# A nanobody on the helical face of MJ0572

The nanobody covered a helical surface of MJ0572, an uncharacterized protein from *Methanocaldococcus jannaschii*, where aromatic and aliphatic side chains lay among charged ones. All structures and binding effects described here were model predictions, and experiments might show something different.

Target sequence: MDENIKKAEYYYKKGVEVGNKGDVEKALEYFNKAIELNPFYRDAWFNKALALRILGRYEEARECFFRGLAVEKHLTHKKYNSDDEK

Starting nanobody: EVQLVESGGGLVQPGGSLTLSCAASGFTISNNLMAWYRQAPGKKRELVAGILDPELIYYADSVKGRFTISRDNAKNSVYLQMNSLRAEDTAVYYCAAYLLSGSFSTRPDEYWGQGTLVTVSS

Predicted starting complex, target first:
């Protein structure tokens, strides 16, 4: 649903904000909410993994990095090469 | 300027071995997520292996036990050792970097090399 994608983005951004202020436990909660609403949210998986790594929960972090790496971005491979850096 | 340069691709017989290298410049690979993907003709690009640090390594089921990802921080390079190669391993192999350096980001930077061709044929 379009609404769930917008909600996932909201929670994701809140997680980034609070995590950068040092509240990593709260950031993890927000990233979990974002992923619940959008399980294909690659960046939320990566940031969840980072939060888990900071908290010393390495096995959980590995699974989340894997989940993020496995999300395909087939539409964007041209966009991610350095040719757009100008 | 961030660049990733793959090398080591070539033609090899089934059962053979190759080592792919990915030299990074413009950033240090330590604390960043590095991965190998591959894309066979007519197929979607697929994850092969990923590495963040010595504790966080991933392999796709199709390559587990045959491929080994490693890195050399002093050479700023990532490697993919490919053993027991099969025809289905034929693909263009890409090195990718996701810059995740210790702080949370709303848009992690993502970079790709131009790829190196691996052909496995009898």

Numbering ran sequentially along each chain, without an antibody scheme. Of the nanobody's three binding loops, CDR1 met target Phe46 and Leu69, CDR2 lay against Arg53, Arg62, Phe65 and Phe66, and CDR3 reached across to Tyr12 and Val16. Each trial made substitutions in the best nanobody so far, called the parent sequence.

## 1. F104T and P108N

In CDR3, Phe104 sat in a target pocket including Val16, Phe31, Leu50 and Ile54, while Pro108 touched target Asp43. Replacing both brought a large predicted loss. The variant could not be placed reliably, so its contacts were unknown. Threonine may have been too small and polar for the pocket, but neither substitution was isolated.

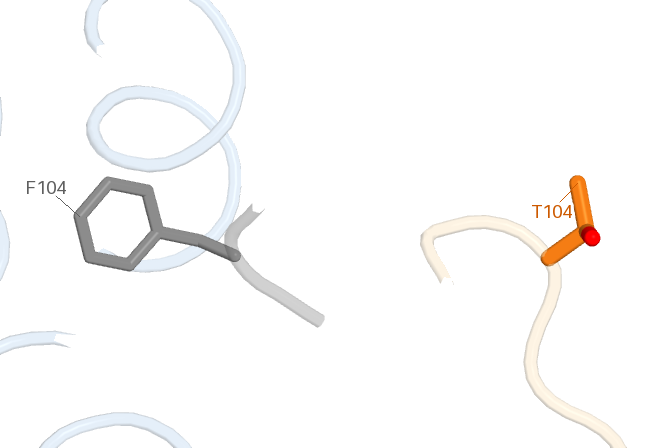
F104T, with the old binder overlaid on the new pose, the old side chain gray and the new orange; target residues, blue elsewhere, were too distant to draw. These views use one predicted model apiece and draw its polar contacts as dashes; the text follows the consensus of the predictions, so the two can differ.

## 2. Y58L and P108I

Binder Tyr58 in CDR2 rested on target Phe66, and Pro108 on target Asp43. This pair scored far above the parent sequence and replaced it. Leu58 contacted target Arg62, Phe65, Phe66 and Leu69. Ile108 reached target Phe46 and formed backbone hydrogen bonds with Arg42 and Asp43. Broader hydrophobic packing and the backbone NH that proline lacks could both have contributed.

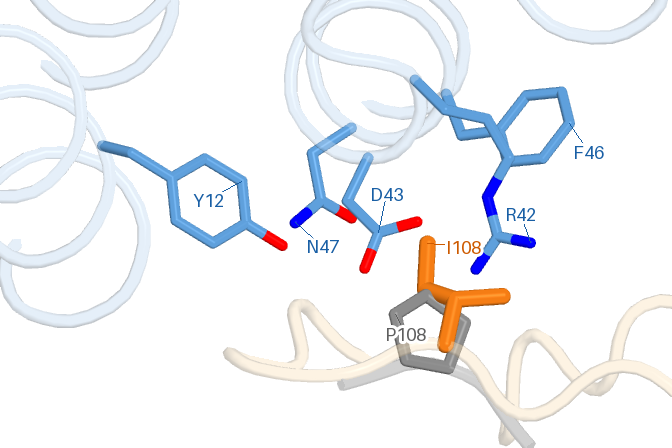
P108I beside target Arg42, Asp43 and Phe46.

## 3. F104L

Phe104 filled the pocket around target Phe31 and Leu50. Leucine left the prediction essentially unchanged and was not kept. It lost target Val16, Val24 and Ile54 but retained Phe31, Leu50 and the backbone hydrogen bond to Asn20, suggesting that an aromatic ring was dispensable.

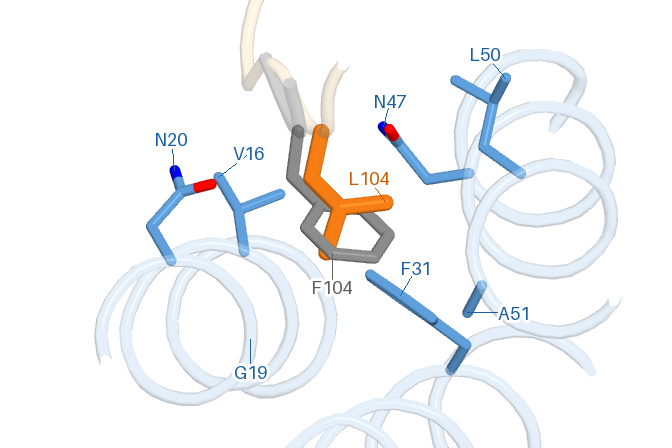
F104L among target Asn20, Phe31 and Leu50.

## 4. L58W and F104Y

Leu58 lay on the patch around target Phe65 and Phe66, and Phe104 in its pocket. The variant scored about level with the parent sequence, which stayed. Trp58 added a hydrogen bond to the target Arg62 backbone, and Tyr104 preserved most pocket contacts. Both sites apparently accommodated larger aromatics.

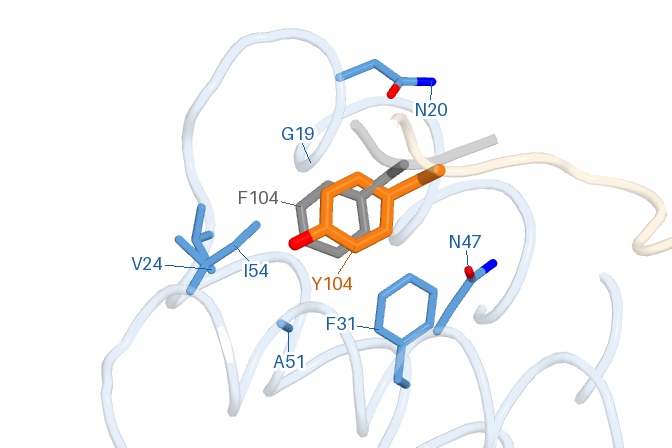
F104Y near target Asn20, Phe31 and Ile54.

## 5. L58W

Leu58, which touched target Arg62, Phe65, Phe66 and Leu69, was now changed alone. Neither a gain nor a loss was predicted. Tryptophan kept those partners and bonded to the Arg62 backbone, but binder Leu33, Leu52 and Glu55 lost contacts, perhaps offsetting the addition.

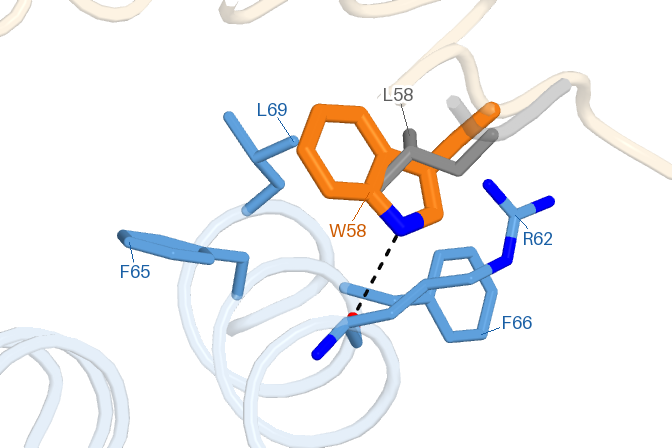
L58W against target Arg62, Phe65, Phe66 and Leu69.

## 6. F104L and I108P

Phe104 occupied the pocket, while the Ile108 backbone bonded to target Arg42 and Asp43. Together, these substitutions were predicted to destabilize the complex greatly. The nanobody shifted, and both positions lost their backbone hydrogen bonds. Because F104L alone had been tolerated, proline was the likelier cause, although the two might have interacted.

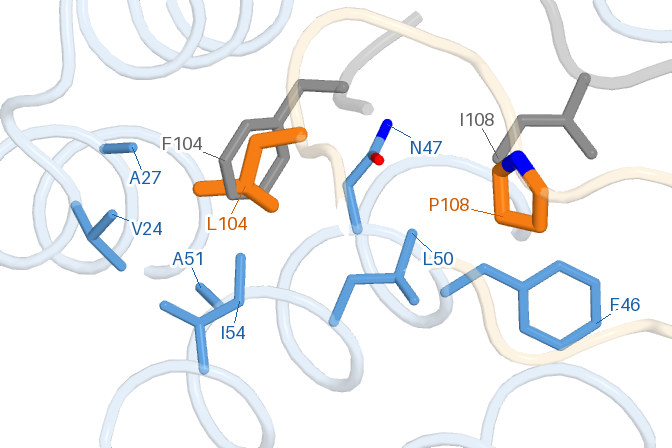
F104L and I108P with target Val24, Phe46, Leu50 and Ile54.

## 7. F104L and E110R

The pocket residue Phe104 was changed alongside CDR3's Glu110, which formed a salt bridge with target Arg42. The predicted result was about even, and neither substitution was retained. Leu104 stayed in the pocket. Arg110 faced the like charge of Arg42 but paired with target Glu72 and Asp83, which may have compensated.

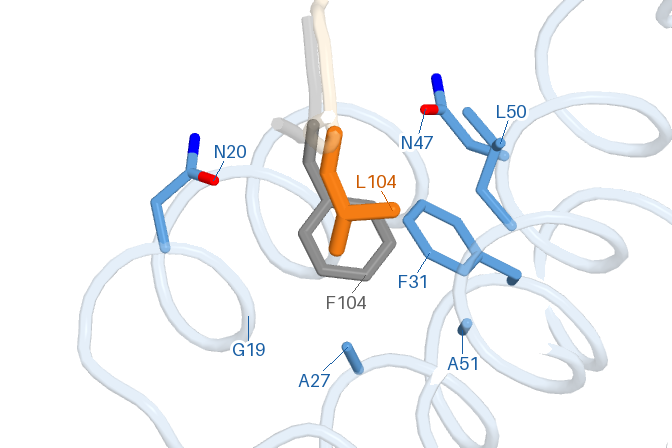
F104L surrounded by target Phe31, Asn47 and Leu50.

## 8. E55Q and L100W

Glu55 in CDR2 bonded through its backbone to target Arg62, and Leu100 in CDR3 touched target Leu50 and Phe65. The variant scored below the parent sequence. Gln55 kept its bond and Trp100 added target Phe46, so the contacts did not explain the loss. Either tryptophan's bulk or the removed charge might have mattered.

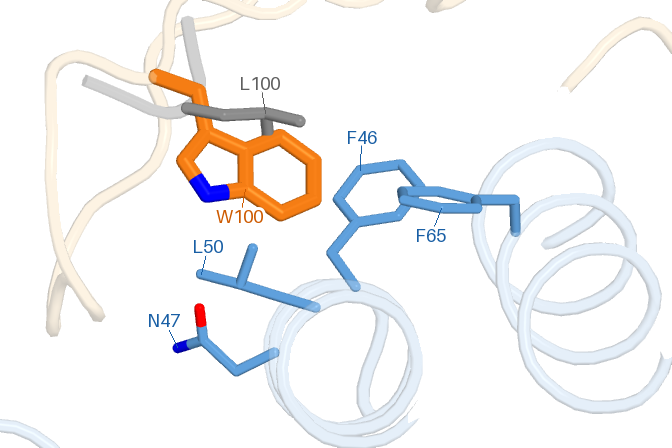
L100W beside target Phe46, Leu50 and Phe65.

## 9. L52F

Leu52 in CDR2 lay against target Arg53 and Phe65. Phenylalanine was predicted to stabilize the complex and entered the parent sequence. It kept both partners and reached target Leu50, while binder Leu100 gained target Phe46. The larger ring probably filled this hydrophobic region more completely.

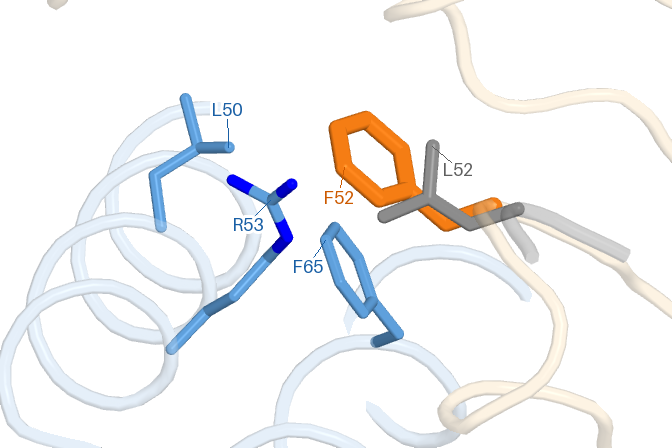
L52F with target Leu50, Arg53 and Phe65.

## 10. T106R

Thr106 in CDR3 touched target Val16. Arginine made no appreciable difference to the prediction, so threonine stayed. Arg106 kept that contact and added a backbone hydrogen bond to target Tyr12, but its charge found no partner.

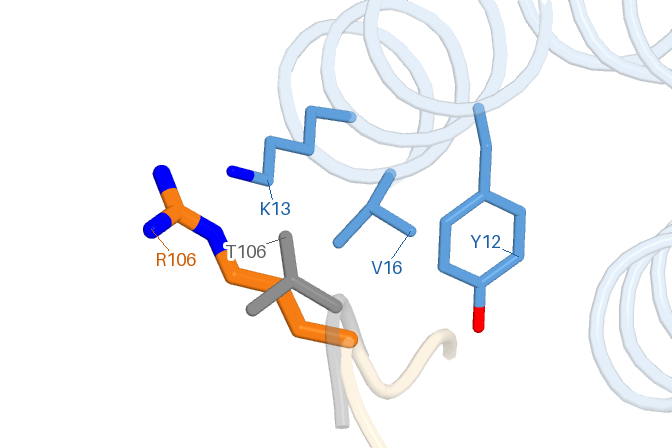
T106R near target Tyr12, Lys13 and Val16.

## 11. S105G

Ser105 in CDR3 used its backbone to bond with target Tyr12 and Asn47. With glycine, the design scored much like the parent sequence. Both bonds survived, suggesting that the serine side chain contributed little.

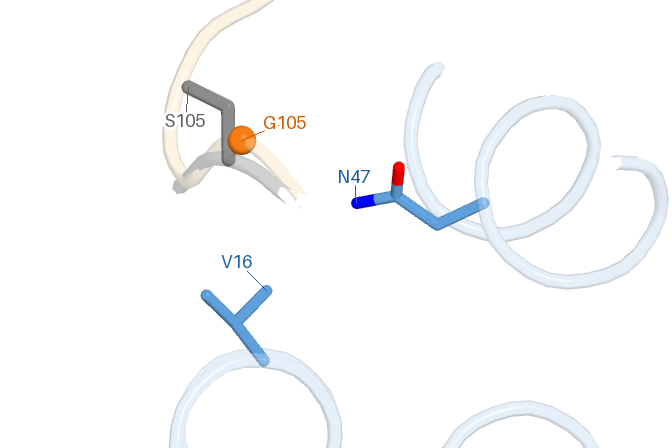
S105G beside target Val16 and Asn47.

## 12. E110S

In the current parent sequence, Glu110 formed salt bridges with target Arg42 and Lys73. Serine produced a predicted loss. Its hydrogen bond to the target Thr76 backbone was apparently a poor replacement for charge pairing.

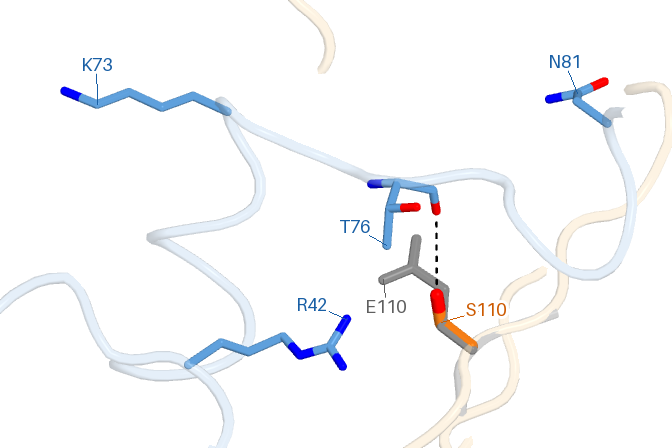
E110S with target Arg42, Lys73 and Thr76.

## 13. L100F and E110D

Leu100 contacted target Phe46, Leu50 and Phe65, while Glu110 paired with target Arg42 and Lys73. A predicted gain followed, and both substitutions were carried forward. Phe100 had the same partners as leucine, and Asp110 kept only the Arg42 bridge. A ring might fit better between the target's phenylalanines, but the contacts did not establish which substitution helped.

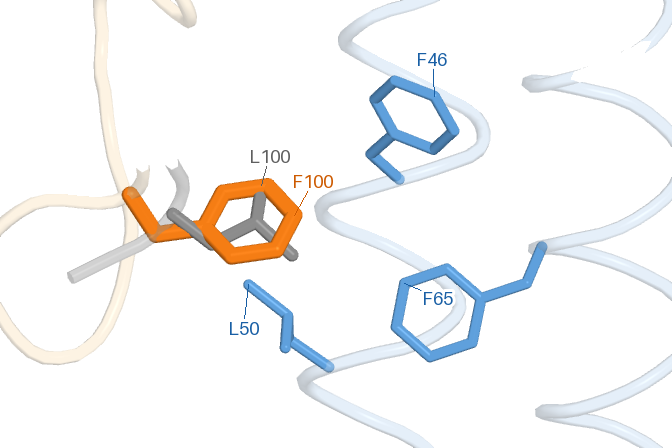
L100F among target Phe46, Leu50 and Phe65.

## 14. T106R

Thr106 now made a backbone hydrogen bond to target Tyr12. Arginine again scored about level and was not adopted. It preserved the bond and leaned against target Lys13, where added packing and like-charge repulsion may have cancelled.

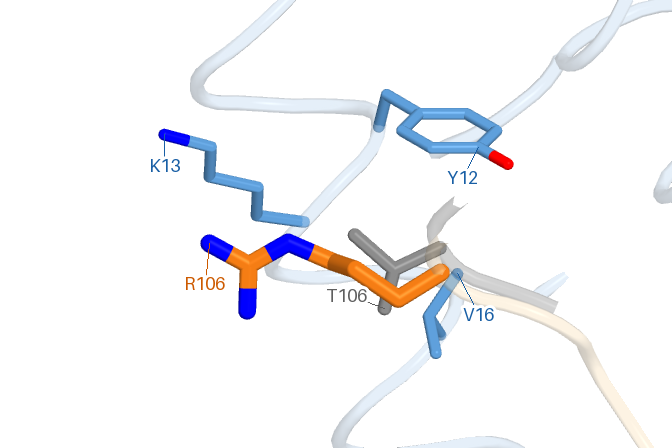
T106R alongside target Tyr12, Lys13 and Val16.

## 15. Y59M

Tyr59 in CDR2 only grazed target Phe66. The prediction hardly moved with methionine. The new side chain was equally peripheral, which probably explained the indifference.

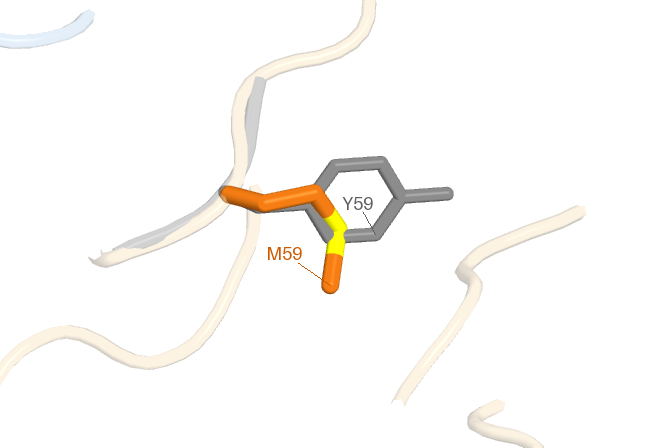
Y59M, with no target residue near enough to draw.

## 16. D110R

Asp110 held the salt bridge to target Arg42. Reversing its charge was predicted to destabilize the complex. Arg110 paired with target Glu72 and Glu85 but sat near Arg42. Such alternative pairings had seemed sufficient to replace glutamate in trial 7, yet apparently fell short of aspartate in this parent sequence.

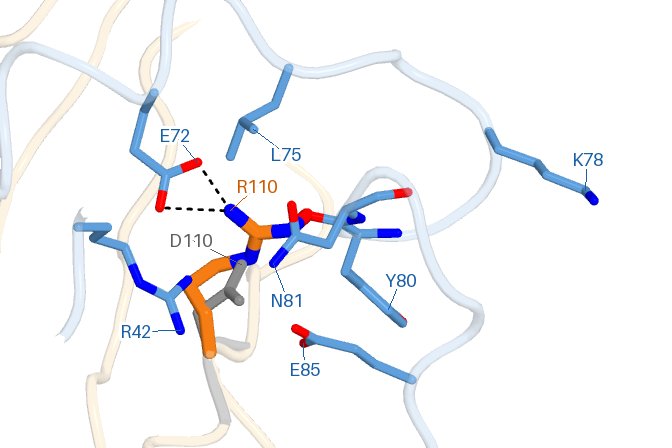
D110R with target Arg42, Glu72, Tyr80 and Glu85.

## 17. F104A and R107Q

Phe104 was packed throughout its pocket, whereas Arg107, also in CDR3, scarcely met target Asp43. The variant scored far below the parent sequence. Ala104 retained only target Val16 and the backbone bond to Asn20, and Gln107 remained marginal. Emptying the pocket was the likelier cause, though it was not tested separately.

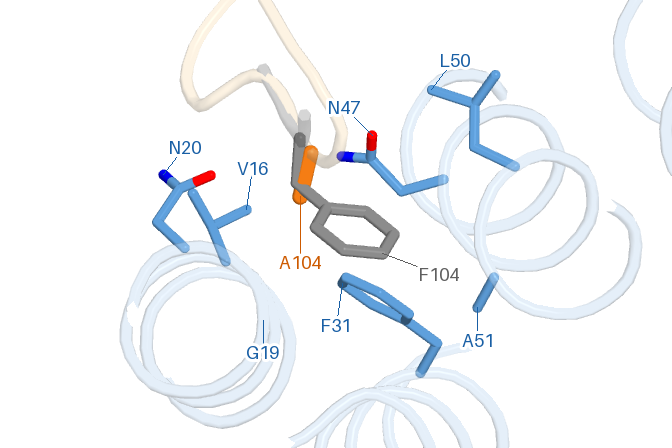
F104A amid target Val16, Asn20, Phe31 and Leu50.

## 18. F52L and D110E

Phe52 touched target Leu50, Arg53 and Phe65, and Asp110 paired with target Arg42. Restoring the original residues gave a predicted loss. Leu52 no longer reached Leu50, consistent with trial 9. Glu110 kept the bridge but approached the like-charged target Glu72; its share of the loss was unresolved.

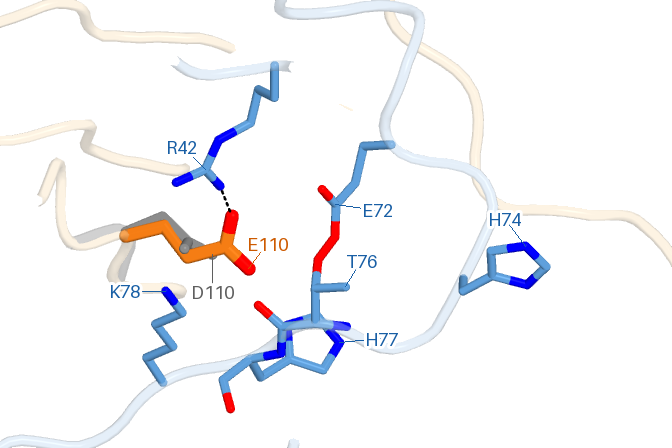
D110E near target Arg42, Glu72 and Thr76.

## The final design and what the target favored

The best design came from trial 13. It carried L52F, Y58L, L100F, P108I and E110D, and scored far above the start with a confidently predicted interface.

Final nanobody: EVQLVESGGGLVQPGGSLTLSCAASGFTISNNLMAWYRQAPGKKRELVAGIFDPELILYADSVKGRFTISRDNAKNSVYLQMNSLRAEDTAVYYCAAYLFSGSFSTRIDDYWGQGTLVTVSS

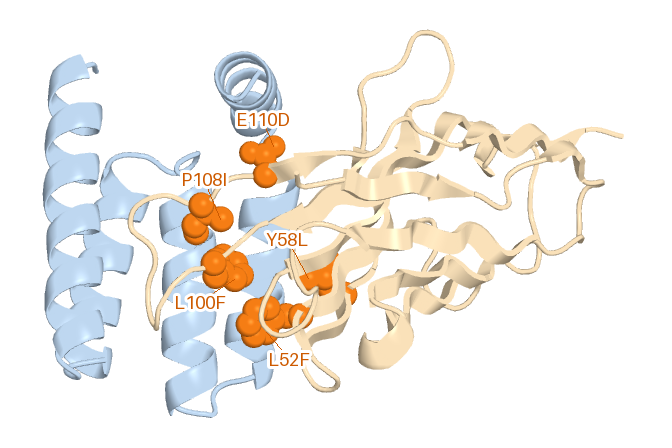
The final complex, with the target pale blue, the binder pale orange and substituted side chains as orange spheres.

The predictions favored a substantial hydrophobic side chain at binder position 104, in the pocket around target Phe31 and Leu50. Phenylalanine, leucine and tyrosine all served, whereas variants containing alanine or threonine fared much worse. Across target Phe46, Leu50, Phe65 and Leu69, the preferred combination was binder Phe52, Leu58 and Phe100. Tryptophan added nothing at 58 and accompanied a loss at 100.

Near target Arg42 and Asp43, the predictions favored designs with isoleucine at binder position 108, its backbone free to hydrogen-bond, and an acidic residue at 110. They argued against proline at 108 and serine at 110, and arginine at 110 was at best neutral. Binder positions 59, 105 and 106 tolerated the substitutions tried, probably because they lay at the margin or interacted mainly through their backbones.